The antibody Fv described here covered a surface of a KOW domain-containing protein from Halalkalibacter, made up of several short strands and their adjoining loops, where aliphatic and aromatic side chains lay among polar and charged ones.

Target sequence: MSDVAEKPEINIQIDDRVEVTKGEYKGEKATVINVYNNTIAVNFDAITQQDGSNLRTVVKHDSYKKITG

Starting Fv: VH: QVQLQESGPGLVAPSQSLSITCTVSGFSPTDLDDNWVRQPPGKGLEWLGMIFQSGSTEYNSALKSRLSISKDNSKSQVFLKMNSLHTDDTARYYCARGDHYALSYWGQGTTLTVSS VL: DIVLTQSPASLSASVGETVTITCRASGNINNYLAWYQQKQGKSPQLLVYYADDLADGVPSRFSGSGSGTQYSLKINSLQPEDFGSYYCQHLLFFLGTFGGGTKLEIK

Computed backbone of the complex, before any changes:
């Protein structure tokens, strides 16, 4: 009997809130602005660019958790 | 399959505003974002900005005060507005669709000439 | 604000030669770098994404390499249809940046 593994369903959508759990931005909170096959695009609450706007980047699906705030 | 087509005014005077429309047709992957890129005659490519599926935008920092990107999903259209035109805004303007890996789909571009 | 510095600005080579174009980033872009070919009068076309993945339909004589801040596009056994301009680009921080371009002329 072969071993059959199903991939977890990606349970994240635009406007969800997340906290980064790995890497350079570990502990930072963000809002999801797009969902890609391997990553999400996020807008960080507290990290800004030189022009004062919030930093936007990608986070892999194994490197965040959903939060309520 | 997916096709992007830009349409714009062709010729405008300095100090006026530019409006260009990108019409998207055919099937496209649903997780792609819309970008605007321009190319002055004989020069390289310059990224202008993008709009996410969420409606959030991001702009080239040197041009941000003059740019506005919006879209109408019901019509599959993306809009570029640029205010306070100068002669050095003369370029071919492209819409392109992609993600953080690459811009995979490009329109043929539309030429804007800014001349008094 | 990550700047991409592309070199050389232009080069000439004969059919059958191998050429390499480089792209340096002012900060780490974690392999989120794409290469485009633009033939005269045409829209850019994707060649390589994620530093070294070939886009569909791109001949295997094209290859990308690099990591961190230093990336290259290599064209083996140059063909007449490879004439044109080449651009590197990244969108990692959704502040898209193109390199200055490389004009490749075939002798």
């Amino acid at each position: 009997m072969s071993d059959v593994a199903e991939k977890p369903e990606i349970n994240i959508q635009i406007d969800d809130r997340v906290e980064v759990t790995k890497g350079e931005y570990k502990g930072e909170k963000a809002t999801v602005i797009n969902v890609y096959n391997n990553t999400i695009a996020v807008n960080f609450d507290a990290i800004t660019q030189q022009d004062g706007s919030n930093l936007r980047t990608v986070v892999k699906h194994d490197s965040y958790k959903k939060i309520t705030g | 399959q997916v096709q992007l087509q830009e349409s714009g005014p062709g010729l405008v005077a300095p100090s006026q505003s530019l409006s260009i429309t990108c019409t998207v047709s055919g099937f496209s992957p649903t997780d792609l974002d819309d970008n605007w890129v321009r190319q002055p005659p004989g020069k390289g490519l310059e990224w202008l900005g993008m709009i996410f599926q969420s409606g959030s935008t991001e702009y080239n920092s040197a041009l941000k005060s003059r740019l506005s990107i919006s879209k109408d999903n019901s019509k599959s259209q993306v809009f570029l507005k640029m205010n306070s035109l100068h002669t050095d805004d003369t370029a071919r303007y492209y819409c392109a669709r992609g993600d953080h890996y690459a811009l995979s789909y490009w329109g043929q571009g539309t030429t804007l000439t800014v001349s008094s | 604000d990550i700047v991409l510095t592309q070199s050389p600005a232009s080069l000439s080579a004969s059919v059958g030669e191998t050429v390499t174009i480089t792209c340096r980033a002012s900060g780490n872009i974690n392999n989120y770098l794409a290469w485009y070919q633009q033939k005269q009068g045409k829209s850019p076309q994707l060649l390589v994404y994620y530093a070294d993945d070939l886009a569909d339909g791109v001949p295997s004589r094209f290859s990308g390499s690099g990591s961190g801040t230093q990336y290259s596009l290599k064209i083996n056994s140059l063909q007449p249809e490879d004439f044109g301009s080449y651009y590197c680009q990244h969108l990692l921080f959704f502040l898209g940046t193109f390199g200055g371009g490389t004009k490749l002329e075939i002798k």

All structures and outcomes came from a prediction model, not from measurement, and real binding may differ. Binder residues are marked HC (heavy chain) or LC (light chain) and numbered sequentially along each chain; unmarked residues belong to the target. Each round made one substitution in the template, the best design up to that point.

In round 1, LC Asn30 to Gly left predicted binding essentially unchanged. Neither residue made a steady contact with the target from this CDR-L1 position, so removing the side chain apparently cost little. The template was kept.

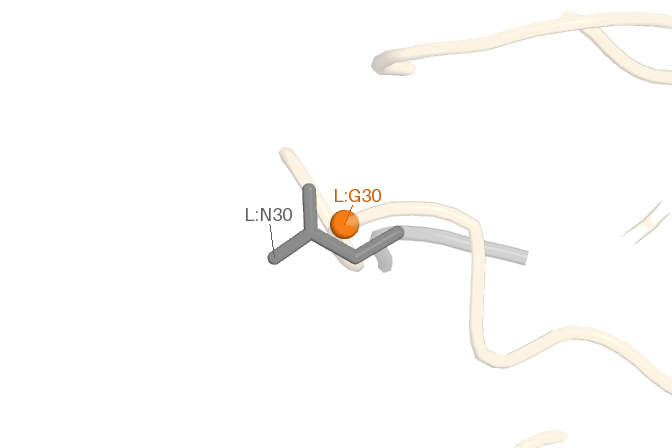
LC Asn30 to Gly, with no target residue near enough to draw; close-ups show the old side chain in gray, the new one in orange and target residues in blue. The close-ups each come from a single predicted structure, whose polar contacts are dashed; only those that persist from model to model count as bonds in the text.

In round 2, HC Asp33 to Met made the design far less likely to bind, by the model. The CDR-H1 aspartate had hydrogen-bonded to Asn34 and Tyr36 and packed against Tyr36, whereas the variant could not be placed reliably. Methionine is longer and lacks the carboxylate oxygens, which probably explained the loss.

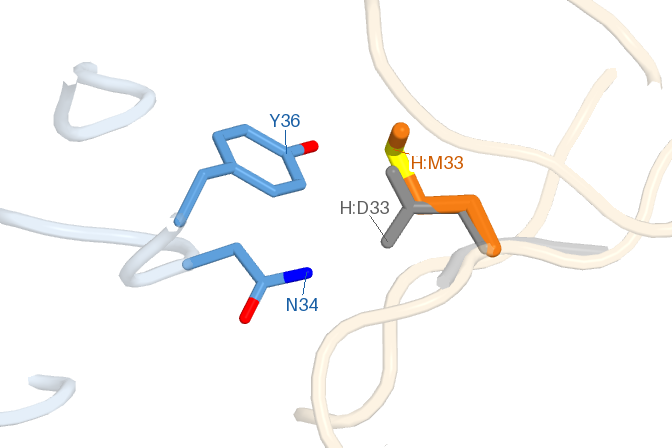
HC Asp33 to Met, superposed on the template's pose, with Asn34 and Tyr36.

Round 3 changed HC Thr57 to Gln, with a neutral predicted effect. Both residues made a backbone hydrogen bond from CDR-H2 to Arg56, a bond that need not depend on the binder's side chain. LC Phe94 gained packing against Tyr36, but the substitution was not adopted.

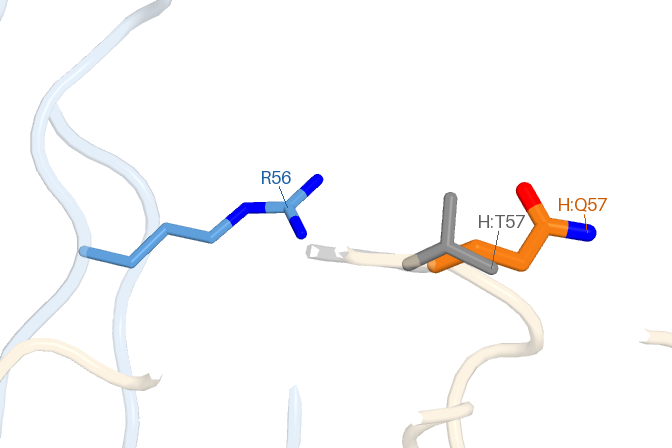
HC Thr57 to Gln, with Arg56.

HC Phe52 to Gln, in round 4, was expected to reduce affinity sharply. The CDR-H2 ring had rested against Ile33 and Arg56, and without it the model found no dependable binding arrangement. A flexible amide was presumably a poor replacement for a broad nonpolar face that could cover isoleucine and the hydrocarbon part of arginine.

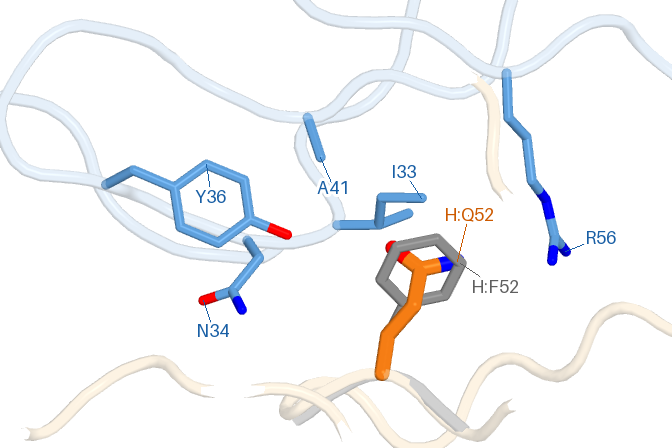
HC Phe52 to Gln, superposed on the template's pose, with Ile33, Asn34, Tyr36, Ala41 and Arg56.

In round 5, LC Tyr32 to Thr gave a much poorer predicted binder. The CDR-L1 tyrosine had packed against Val58, while the variant's position on the target was uncertain. Threonine may have been too short to cover that valine.

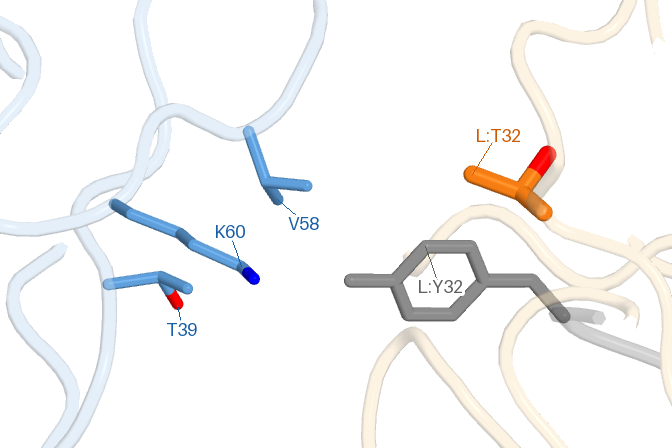
LC Tyr32 to Thr, with Thr39, Val58 and Lys60.

Round 6, HC Thr57 to Lys, made little difference to predicted affinity. The backbone bond to Arg56 survived again, and HC Ser54 gained a main-chain hydrogen bond with Ile33. The tolerance of both glutamine and lysine suggested that this position worked mainly through its backbone. The template retained threonine.

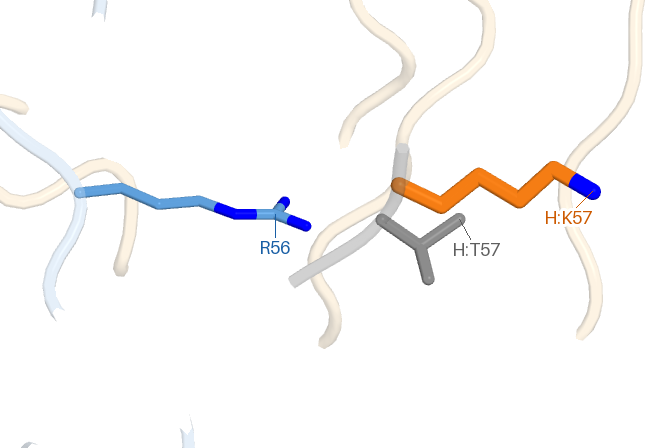
HC Thr57 to Lys, with Arg56.

With HC Glu58 to Ser, in round 7, the design was predicted to bind more tightly and became the template. The CDR-H2 glutamate had formed a salt bridge with Arg56, which serine only grazed in this structure. The contacts did not explain the gain, although exposed salt bridges can be worth little once the cost of shedding water and fixing a long side chain is paid.

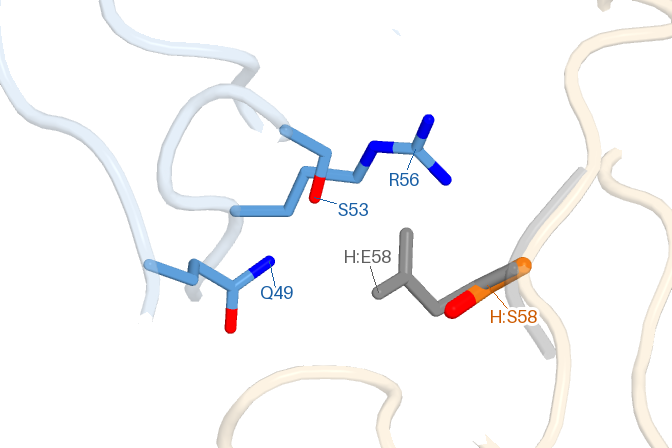
HC Glu58 to Ser, with Gln49, Ser53 and Arg56.

In round 8, HC Ser54 to Thr had a positive predicted effect and was carried forward. Serine lay against Ile14 in the template, as did threonine afterwards, and neighbouring HC Gln53 gained a hydrogen bond to Asn34. The added methyl group may have suited the nonpolar isoleucine or steadied CDR-H2.

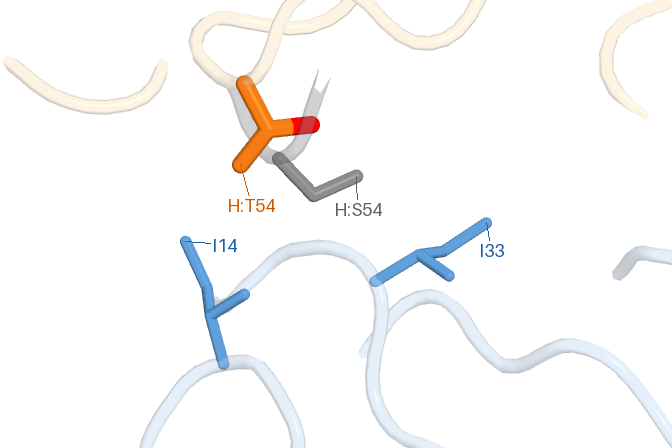
HC Ser54 to Thr, with Ile14 and Ile33.

Round 9 changed HC Asp31 to Ser, which was expected to enhance affinity and entered the template. This CDR-H1 position kept its backbone hydrogen bond to Asn34 but gave up its packing against Tyr36. No new contact accounted for the gain; a small neutral residue may have been easier than a carboxylate to accommodate beside the ring.

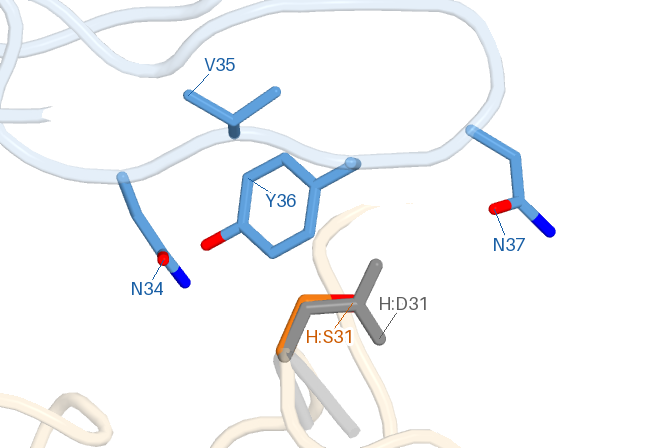
HC Asp31 to Ser, with Asn34, Val35, Tyr36 and Asn37.

After LC Leu95 to Thr, in round 10, the design was about as likely to bind as before, by the model. Both side chains merely brushed Gln49, consistent with a peripheral role for this CDR-L3 position. Leucine was retained.

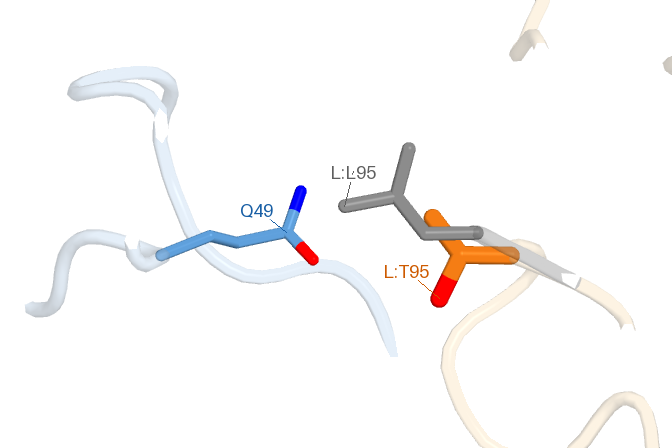
LC Leu95 to Thr, with Gln49.

In round 11, LC Phe94 to Trp was predicted to make binding much weaker. Tryptophan packed against the same residues as the CDR-L3 phenylalanine: Tyr36, Ala41, Arg56, Thr57 and Val58. However, the hydrogen bond that HC Ser58 made to Arg56 in the template was lost, as was the backbone bond from LC Leu92 to Thr57. The larger ring may have pushed the surrounding loops out of position.

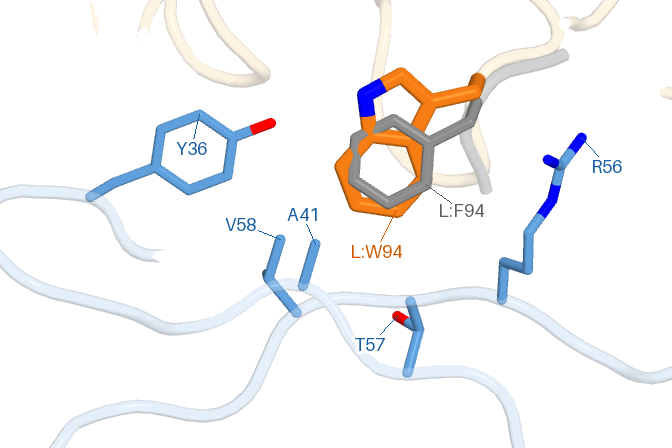
LC Phe94 to Trp, with Tyr36, Ala41, Arg56, Thr57 and Val58.

LC Phe94 to Tyr, in round 12, also had a strongly negative predicted effect. Packing against Tyr36 gave way to a hydrogen bond with it, while the other contacts of the ring remained. The site seemed to have little room for even an added hydroxyl, and the new bond may not have repaid the burial of a polar group.

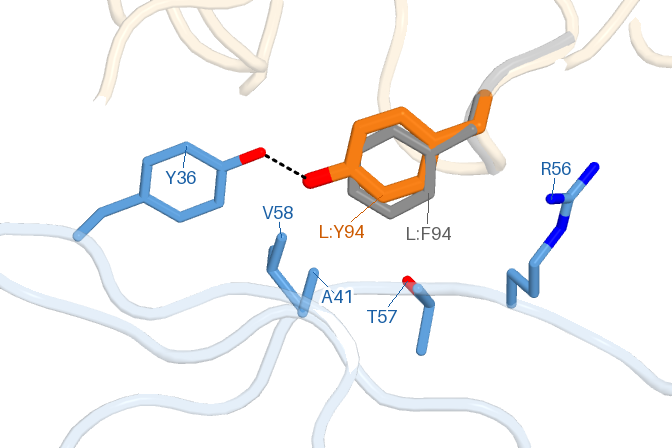
LC Phe94 to Tyr, with Tyr36, Ala41, Arg56, Thr57 and Val58.

Round 13, HC Asp99 to Ile, produced a far poorer predicted binder. Both residues packed against Tyr36 from CDR-H3. Elsewhere, HC Ser56 gained a hydrogen bond to Arg56 and LC Tyr50 lost one to Lys60. These shifts hinted that the branched nonpolar side chain had altered how the Fv sat, though they did not clearly explain so large an effect.

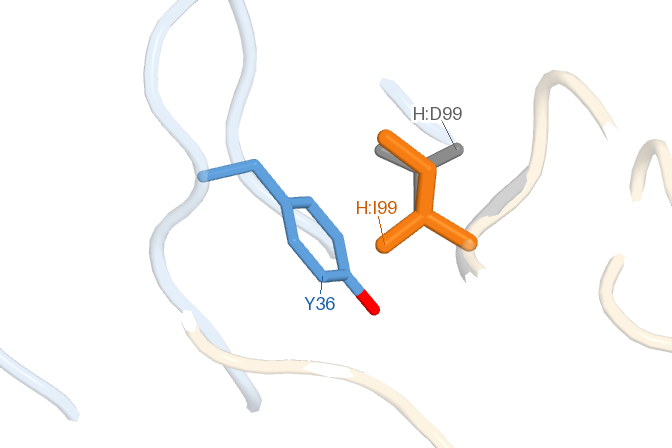
HC Asp99 to Ile, with Tyr36.

In round 14, HC Gln53 to Tyr was expected to reduce affinity. Glutamine had packed against Ile14 and hydrogen-bonded to Asn34, whereas tyrosine made only marginal contact with Asn34. HC Phe52 also lost its packing against that residue. The rigid ring probably could not reproduce the fit of the slender amide.

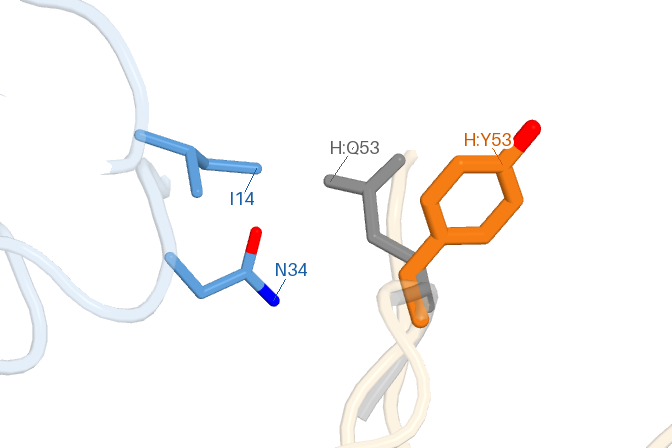
HC Gln53 to Tyr, with Ile14 and Asn34.

LC Phe94 to Arg, in round 15, left the design much less likely to bind, by the model. The extensive packing of phenylalanine gave way to a complex that could not be modelled with confidence. A long, positively charged side chain was presumably ill suited to a largely nonpolar site bordered by Arg56.

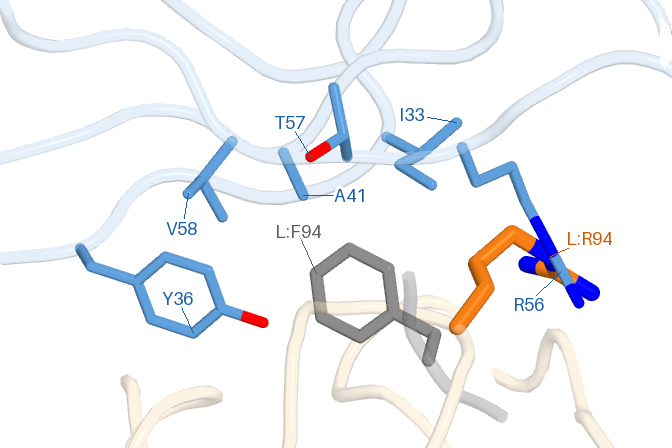
LC Phe94 to Arg, superposed on the template's pose, with Ile33, Tyr36, Ala41, Arg56, Thr57 and Val58.

In round 16, the predicted effect of LC Phe93 to Leu was negative. Leucine preserved the packing against Leu55 and Thr57, but the backbone hydrogen bond from adjacent LC Leu92 to Thr57 disappeared. The phenyl ring may have helped hold CDR-L3 in the position that bond required.

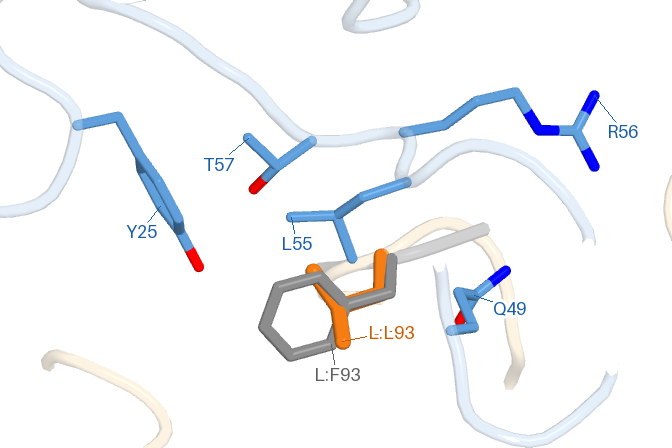
LC Phe93 to Leu, with Tyr25, Gln49, Leu55, Arg56 and Thr57.

With LC Phe93 to Trp, in round 17, the design was predicted to bind more weakly. Tryptophan kept the packing against Leu55 and Thr57 and added a hydrogen bond to Tyr25, yet the LC Leu92 bond was again lost. Since smaller and larger replacements shared this loss, shape seemed to matter more than hydrophobicity or aromaticity alone.

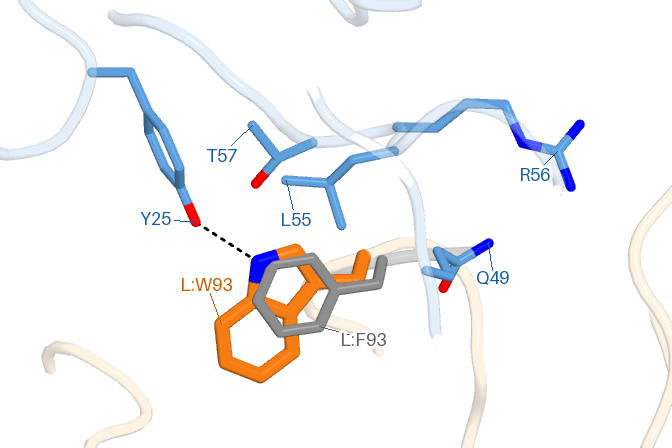
LC Phe93 to Trp, with Tyr25, Gln49, Leu55, Arg56 and Thr57.

The best design overall was the template established in round 9, carrying HC Asp31 to Ser, HC Ser54 to Thr and HC Glu58 to Ser. It was a far better predicted binder than the starting Fv, and its interface was modelled with confidence.

Final Fv: VH: QVQLQESGPGLVAPSQSLSITCTVSGFSPTSLDDNWVRQPPGKGLEWLGMIFQTGSTSYNSALKSRLSISKDNSKSQVFLKMNSLHTDDTARYYCARGDHYALSYWGQGTTLTVSS VL: DIVLTQSPASLSASVGETVTITCRASGNINNYLAWYQQKQGKSPQLLVYYADDLADGVPSRFSGSGSGTQYSLKINSLQPEDFGSYYCQHLLFFLGTFGGGTKLEIK

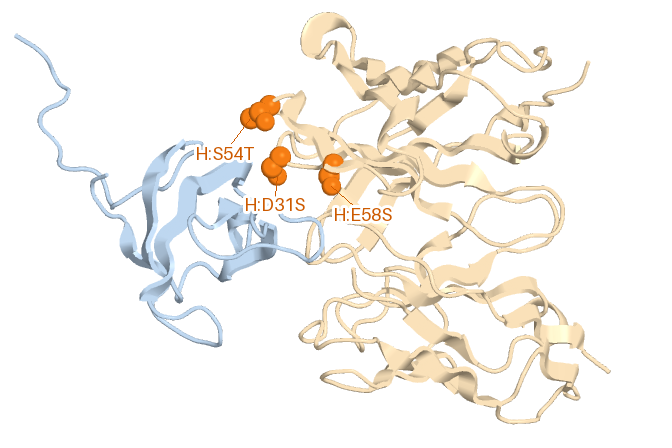
The final complex, with the target in pale blue, the binder in pale orange and the side chains that differ from the start as orange spheres.

Taken together, the predictions favored a binder that covered the strands spanning Ile33 to Ala41 and Arg56 to Val58 with closely fitted aromatic rings: LC Phe94 among Tyr36, Ala41 and Arg56 to Val58, HC Phe52 on Ile33, LC Tyr32 on Val58, and LC Phe93 on Leu55 and Thr57. Around Asn34 and Tyr36 they favored polar partners, namely HC Asp33, HC Gln53 and HC Asp99. Small, neutral hydroxyl side chains were preferred at HC 31, 54 and 58, while HC 57, LC 30 and LC 95 tolerated the replacements tried. The changes to avoid were enlarging LC Phe94 or adding polarity or charge to it, shrinking the other rings, placing nonpolar residues at HC 33 or 99, and putting a bulky ring at HC 53. Loss of the backbone bond between LC Leu92 and Thr57 repeatedly accompanied weaker predicted binding, even where a new hydrogen bond formed nearby.